# Tuning a nanobody against an N-acetyltransferase

The target is [Ribosomal protein bS18]-alanine N-acetyltransferase.

Target sequence: MRDLRWTDLPELSLLEADLFPDDAWAQETWWAELAARPRRSYVVEEQDGRVAGYAGVDLGGDVADVMTMAVAPAAQGRGLGRRLLDELVARAAADHAAYLMLEVREDNGPARRLYETRGFELLTVRRRYYQPGDVDAHVMRLDLTGGTA

Starting nanobody, numbered sequentially along the chain: EVQLVESGGGLVQPGGSLRLSCAASGFIDDFRNMYWVRQAPGKGLEWVATISGFTGRTYYVDSVKGRFTISRDNAKKSLYLQMNSLRAEDTAVYYCARDMVVYSDWGVTFKRKIYRGQGTLVTVSS

Predicted starting complex, target first:
Amino acid sequence: MRDLRWTDLPELSLLEADLFPDDAWAQETWWAELAARPRRSYVVEEQDGRVAGYAGVDLGGDVADVMTMAVAPAAQGRGLGRRLLDELVARAAADHAAYLMLEVREDNGPARRLYETRGFELLTVRRRYYQPGDVDAHVMRLDLTGGTA
Amino acid sequence: EVQLVESGGGLVQPGGSLRLSCAASGFIDDFRNMYWVRQAPGKGLEWVATISGFTGRTYYVDSVKGRFTISRDNAKKSLYLQMNSLRAEDTAVYYCARDMVVYSDWGVTFKRKIYRGQGTLVTVSS
Repeated sequence: MRDLRWTDLPELSLLEADLFPDDAWAQETWWAELAARPRRSYVVEEQDGRVAGYAGVDLGGDVADVMTMAVAPAAQGRGLGRRLLDELVARAAADHAAYLMLEVREDNGPARRLYETRGFELLTVRRRYYQPGDVDAHVMRLDLTGGTA
Repeated sequence: EVQLVESGGGLVQPGGSLRLSCAASGFIDDFRNMYWVRQAPGKGLEWVATISGFTGRTYYVDSVKGRFTISRDNAKKSLYLQMNSLRAEDTAVYYCARDMVVYSDWGVTFKRKIYRGQGTLVTVSS
């Protein structure tokens, strides 16, 4: 697990187009995110000299936000999502954030299970948030203060 | 659909004040962070202020601390930026911003889709 570098962007662009064909970030967006370090913090996991996954977190206050987590199709099902999440939690904690936040579609069982087993708790449900299909969003929060703040 | 519309920009003398507004549809009351960012002529985007959706705490870039105040009104689905003691270096297009998580199928893979409006121009000049 290492910091994302400018030299990763060509490989990330290909991976993003595969994973998010309608919503891939342009290279200009990636340049802006990397220029916003250390507030925007991104990591890469390599396997066999190739990007297997990447993730990012916004560290700009008492509430940190997960920006992205991406696992390459060939690397899915091997616990990489957990390792990426653990790294983002560690970075938010090191920045002294009180909470780490994310949201997830109600019908995304794998993601919900990952977050729950990492200790994220349901904060609220936004009904009919995702369209089409009227899918609820679960807003989840990890308390980084040890549960007493 | 998510839409953000900024207003309240204009020409103002140094030392003057402006209040920017951002009308949001669909998500201002969802307890997510909201932001003001700006882009000065020939420069990249600069983060200006954040209001935490969960705690309501406010955060500012050092260059505007004590002069700018971010606030929101959830009933009106609106975000505000009160700008006092304006300086020439505050000249920029100002945007409010929000994001929304987009998942790739059923896996843990996701990213944020960033929403910002067209912006409102603030010019500080004598």

Nothing here is measured: every structure and outcome is a computed prediction.

## 1. Position 52

With tyrosine in place of Ser52 in the nanobody's CDR2 loop, the modelled interaction gets stronger. The starting design has no reliable placement, whereas this variant docks with Tyr52 grazing target Asp58, Val63 and Asp65. Such light contact does not fully explain the gain. The variant becomes the parent, the best design so far and the basis for the next trial.

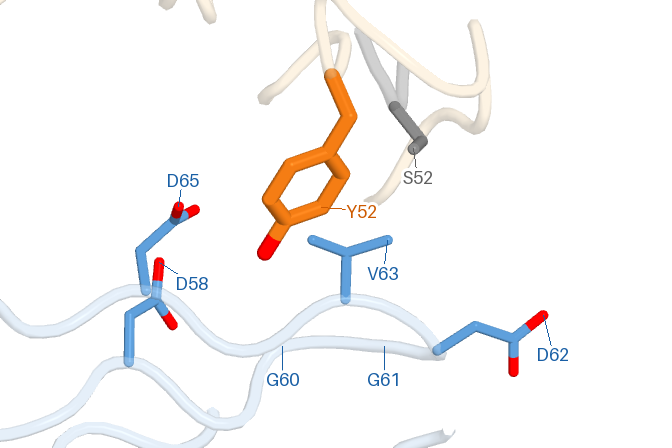
Tyrosine (orange) in place of Ser52 (gray), with target residues including Asp58, Val63 and Asp65 in blue. The close-ups each come from a single predicted structure, whose polar contacts are dashed; the text counts only contacts that most of the models share.

## 2. Positions 32 and 106

Tyrosine in place of Arg32 in CDR1, with aspartate in place of Trp106 in CDR3, comes out ahead in the prediction. Arg32 forms a salt bridge with target Glu103 and a hydrogen bond to Tyr129, but sits near positively charged Arg126. Neutral tyrosine rests against Arg126 and Tyr129, plausibly relieving repulsion.

Binder position 106 leaves target Asp107 and Asn108 to hydrogen-bond with Gln76, while framework Leu45 and Trp47 gain contacts and binder Tyr103 and Val108 lose some. Neither swap can be credited alone, and both join the parent.

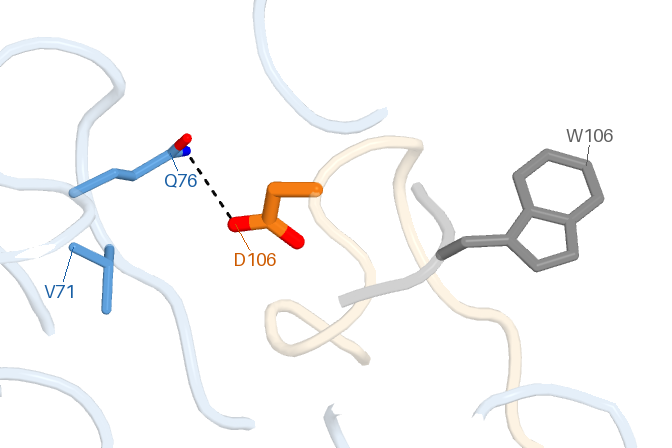
Aspartate in place of Trp106 near target Val71 and Gln76, with the old binder laid onto the new pose.

## 3. Positions 103 and 106

Isoleucine in place of Tyr103 and leucine in place of Asp106, both in CDR3, make predicted affinity fall sharply. In the parent, Tyr103 lies against target Val104 and Ala111 and hydrogen-bonds to Tyr115 and the Glu103 backbone, while binder Asp106 bonds to target Gln76. Hydrocarbon side chains cannot make these bonds, which may be why the variant has no dependable pose.

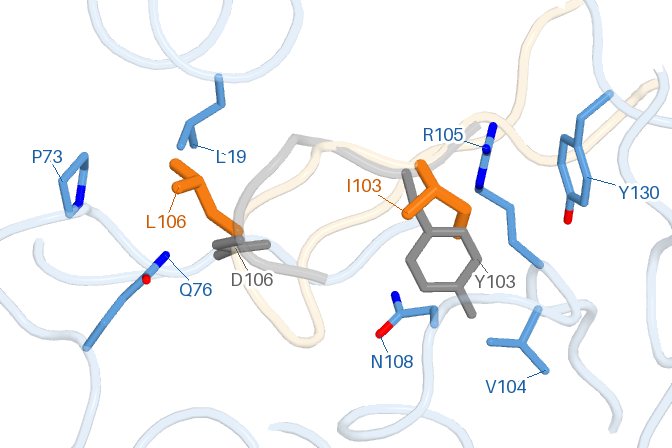
Isoleucine in place of Tyr103 and leucine in place of Asp106, with target Gln76, Val104 and Arg105.

## 4. Positions 106 and 111

Glutamine in place of Asp106 and phenylalanine in place of Lys111 are predicted to destabilize the complex severely. The parent's Lys111, in CDR3, forms a salt bridge with target Glu16, bonds to the Asp23 backbone and lies along Phe20, Ala24 and Trp25. Phenylalanine offers neither charge nor a side-chain hydrogen bond. Docking becomes uncertain, though either swap could contribute.

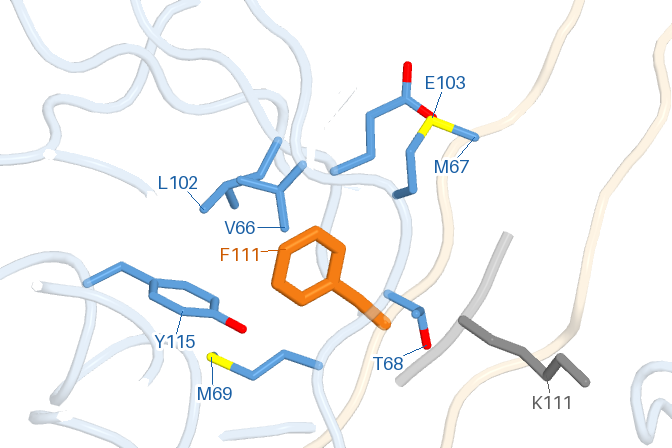
Phenylalanine in place of Lys111, with target Val66, Met67, Thr68 and Met69.

## 5. Positions 54 and 108

With isoleucine in place of Phe54 and isoleucine in place of Val108, predicted affinity rises. In CDR2, position 54 keeps target Met101 and trades Leu123 for Val139. In CDR3, Val108 only brushes target Met69, Leu114 and Tyr115, whereas isoleucine nestles against Pro110, Ala111 and Leu114. Its extra carbon may fill this nonpolar patch better, although the swaps are not tested separately. Both are carried forward.

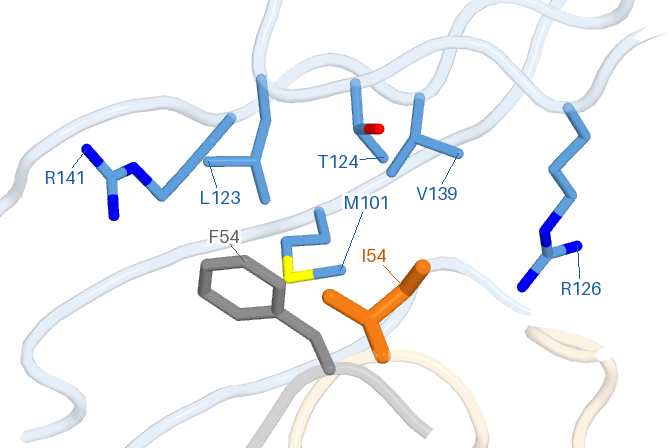
Isoleucine in place of Phe54, with target Met101, Leu123 and Val139.

## 6. Position 112

Proline in place of Arg112 underperforms badly in silico. This CDR3 arginine forms salt bridges with target Asp65 and Glu103, bonds to the Val66 backbone, and uses its own backbone to bond with Trp25 and Met67. Proline removes the charge and the backbone NH and constrains the loop, any of which could explain the loss of a credible pose.

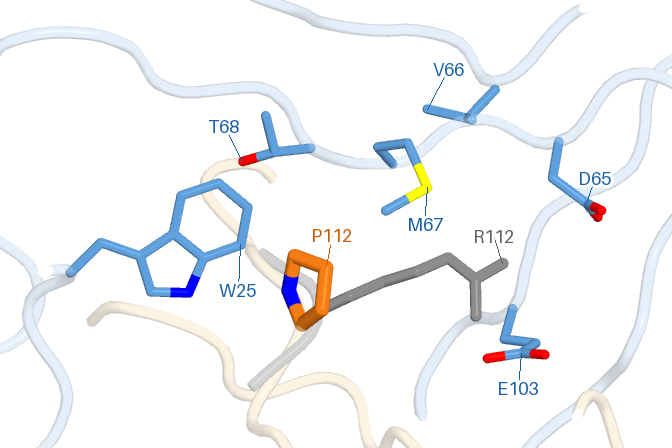
Proline in place of Arg112, with target Trp25, Asp65, Met67 and Glu103.

## 7. Positions 103 and 108

Given isoleucine in place of Tyr103 and phenylalanine in place of Ile108, the modelled interaction gets much weaker. Binder Ile103 touches target Val104, Arg105 and Tyr130 but lacks tyrosine's hydrogen bonds. Binder Phe108 keeps only target Ala111, suggesting that the ring fits this patch poorly. The backbone bond from binder Val101 also shifts from target Tyr130 to Tyr129.

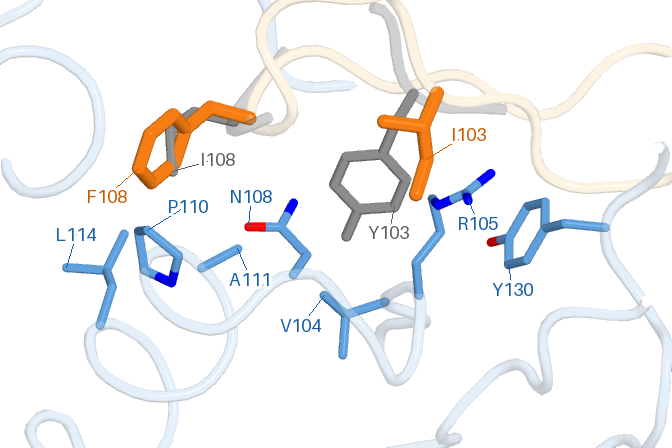
Phenylalanine in place of Ile108 and isoleucine in place of Tyr103, with target Val104, Pro110, Ala111 and Leu114.

## 8. Positions 59 and 109

Asparagine in place of Tyr59 and isoleucine in place of Thr109 come out far behind in the prediction, with no trustworthy placement. In the parent's CDR2, Tyr59 leans on target Arg39. In CDR3, Thr109 sits among target Leu19, Phe20 and Ala70 and hydrogen-bonds to the Val71 backbone. Isoleucine is larger and has no hydroxyl, so it may crowd this site and forfeit the bond.

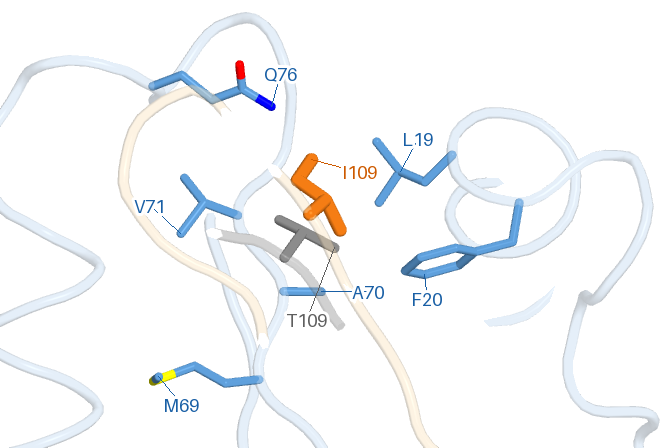
Isoleucine in place of Thr109, with target Leu19, Phe20, Ala70 and Val71.

## 9. Positions 59 and 114

When asparagine in place of Tyr59 accompanies leucine in place of Ile114, predicted affinity falls. Binder position 59 moves from target Arg39 to Gly60, and position 114 in CDR3 loses its faint touch on target Trp25. Hydrogen bonds from binder Trp47 to target Glu33 and from binder Tyr52 to target Arg39 also disappear. The drop is smaller than in trial 8, hinting that losing Thr109 adds to the damage there.

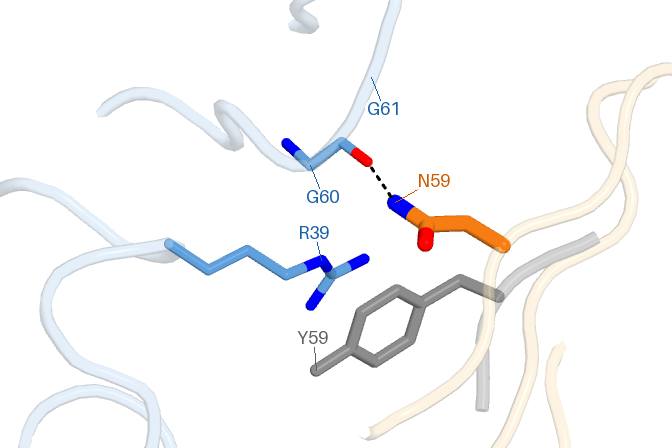
Asparagine in place of Tyr59, with target Arg39, Gly60 and Gly61.

## 10. Positions 54 and 103

Tryptophan in place of Ile54, with leucine in place of Tyr103, is predicted to destabilize the complex greatly. Tryptophan keeps target Met101 but exchanges Val139 for Leu123. Leucine contacts target Arg105, giving up tyrosine's packing partners and hydrogen bonds, and binder Ile108 slips off target Leu114. A poorly seated CDR3 is a plausible cause, though the bulky tryptophan may share responsibility.

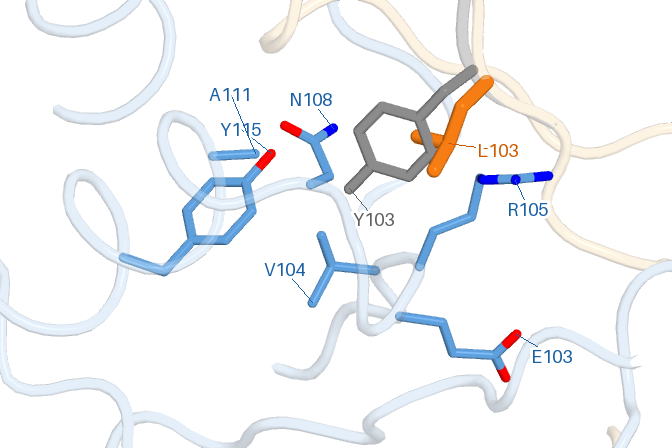
Leucine in place of Tyr103, with target Glu103, Arg105 and Tyr115.

## 11. Position 111

Threonine in place of Lys111 makes the modelled interaction far weaker. This swap alone leaves the nanobody without a convincing pose. Short, neutral threonine cannot form the salt bridge to target Glu16 and probably cannot reproduce lysine's long contact with Phe20 and Trp25.

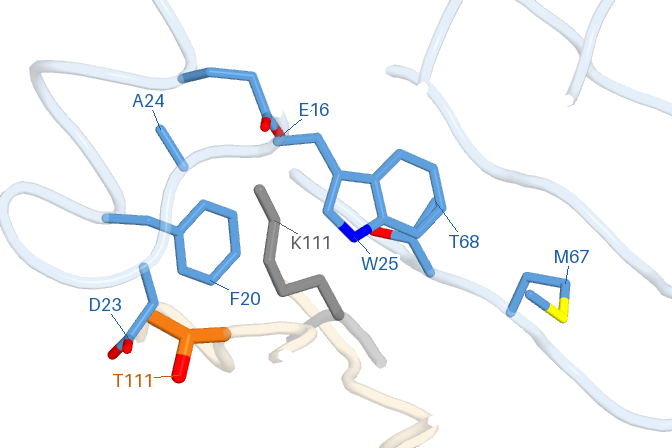
Threonine in place of Lys111, laid onto the parent's pose, with target Glu16, Phe20, Asp23 and Trp25.

## 12. Positions 35 and 101

With aspartate in place of Tyr35 and glutamine in place of Val101, predicted affinity falls steeply and docking becomes unreliable. The parent's Tyr35, in CDR1, merely skims target Arg40. Its Val101, in CDR3, rests on target Glu103 and bonds through its backbone to Tyr130. Glutamine could keep a backbone bond, so these contacts do not clearly explain the loss.

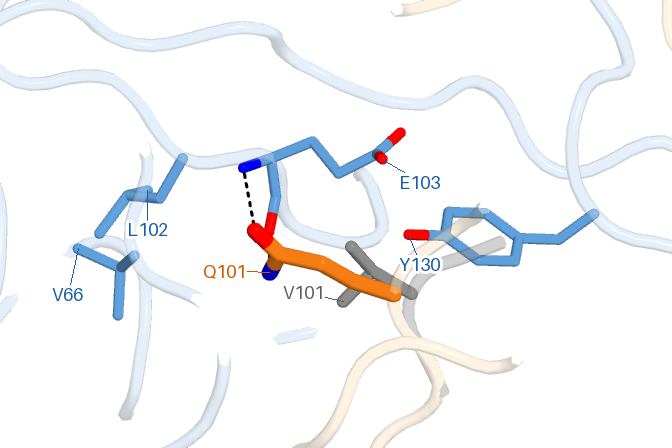
Glutamine in place of Val101, with target Val66, Glu103 and Tyr130.

## 13. Positions 35 and 103

Phenylalanine in place of Tyr35 and leucine in place of Tyr103 underperform by a wide margin in silico, leaving no settled pose. Each swap removes a hydroxyl. Since binder Tyr35 hardly meets the target, the lost bonds from Tyr103 to target Glu103 and Tyr115 seem the likelier cause, but the pairing prevents certainty.

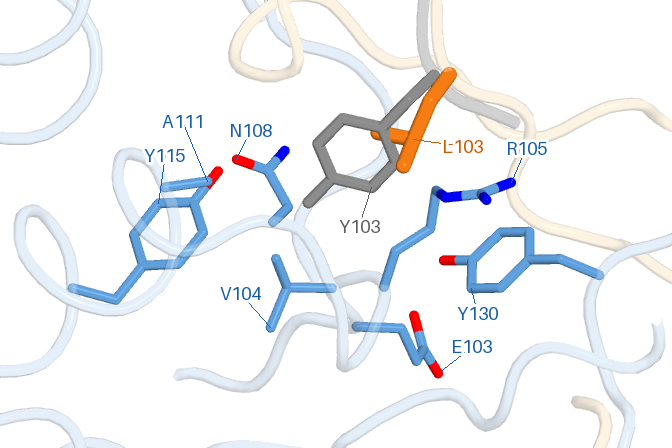
Leucine in place of Tyr103, with target Glu103, Val104, Ala111 and Tyr115.

## 14. Position 98

Serine in place of Arg98, at the base of CDR3, is predicted to stabilize the complex relative to the parent, unchanged since trial 5. Arginine only grazes target Tyr129, and serine makes no lasting contact. Binder Phe31 loses a backbone bond to target Arg126, and binder Arg112 loses its salt bridge to target Glu103, so the contacts do not explain the gain. Ser98 joins the parent.

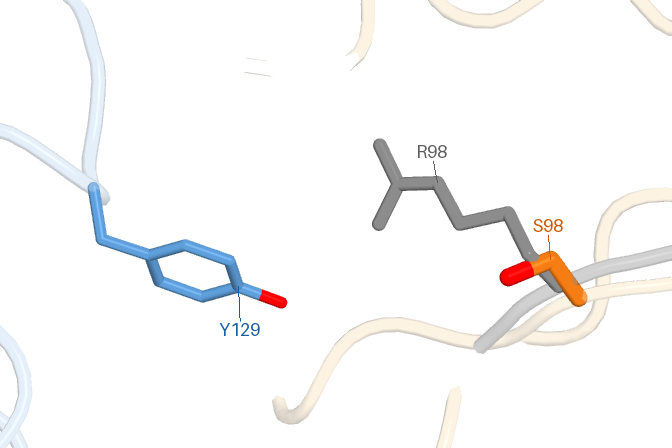
Serine in place of Arg98, with target Tyr129.

## 15. Position 52

Asparagine in place of Tyr52 comes out far behind in the prediction. In this parent, Tyr52 hydrogen-bonds to target Arg39 and Asp58. Asparagine bonds to Asp65 instead, while binder Thr50 loses its bond to target Arg39 and binder Tyr32 leaves target Tyr129. Like the original serine, asparagine is polar but probably too short to do tyrosine's job.

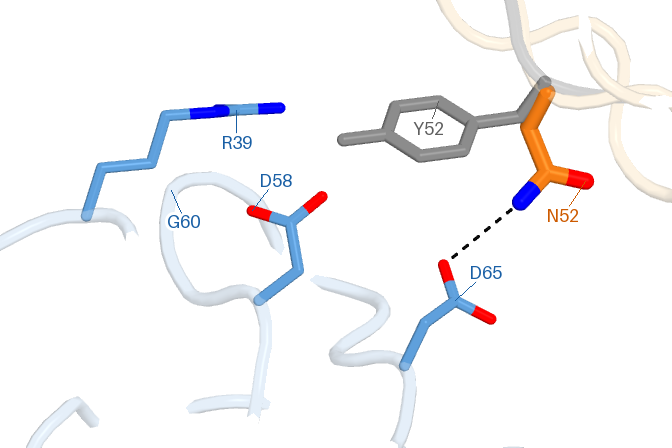
Asparagine in place of Tyr52, with target Arg39, Asp58 and Asp65.

## 16. Positions 31 and 113

With glutamine in place of Phe31 in CDR1 and methionine in place of Lys113 in CDR3, the modelled interaction gets much weaker. Glutamine still touches target Arg126 and methionine still touches target Asp23, but the salt bridge to Asp23 is gone. Binder Trp47 and Arg57 also lose packing. The missing charge may matter, as may the missing aromatic ring, and the parent stays.

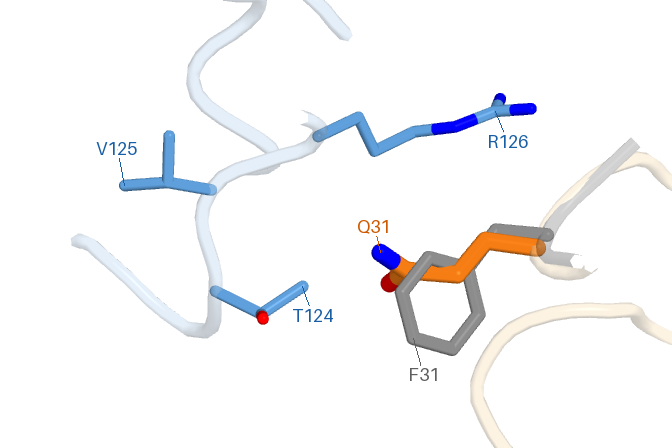
Glutamine in place of Phe31, with target Thr124, Val125 and Arg126.

## What the predictions favor

The best design comes from trial 14, with predicted affinity far above the start. It carries the new residues Tyr32, Tyr52, Ile54, Ser98, Asp106 and Ile108.

Final sequence: EVQLVESGGGLVQPGGSLRLSCAASGFIDDFYNMYWVRQAPGKGLEWVATIYGITGRTYYVDSVKGRFTISRDNAKKSLYLQMNSLRAEDTAVYYCASDMVVYSDDGITFKRKIYRGQGTLVTVSS

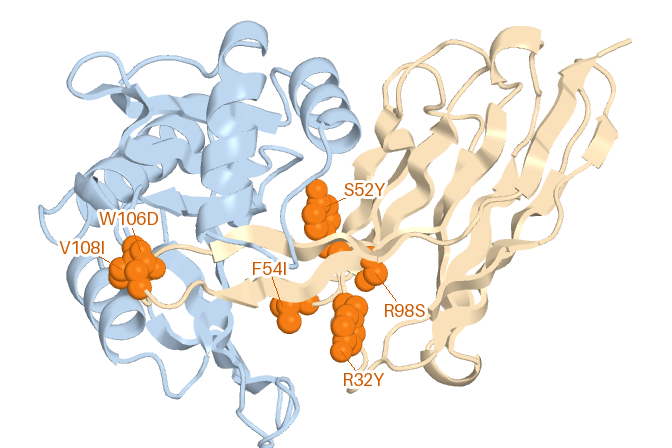
The final complex, with the target pale blue, the binder pale orange and side chains that differ from the start as orange spheres.

The predictions favor an interface carried largely by CDR3. Single swaps support long, positive Lys111 facing target Glu16, and Arg112 over proline beside target Asp65 and Met67. Paired swaps suggest keeping hydroxyls at binder Tyr103 and Thr109 and a positive charge at Lys113. Binder Phe110 also lies against a target strand, but is untested.

In CDR2, the models favor the reach and hydrogen bonding of Tyr52. Less directly, they favor medium-sized nonpolar side chains at binder positions 54 and 108, neutral Tyr32 beside target Arg126, and polar Asp106 beside target Gln76. Serine is preferred to arginine at binder position 98, for reasons that remain unclear.

The predictions argue against short side chains at binder positions 52 and 111, proline at 112 and, more tentatively, large rings at 54 and 108. Above all, they disfavor trading CDR3's hydrogen-bonding or charged side chains for purely hydrophobic ones.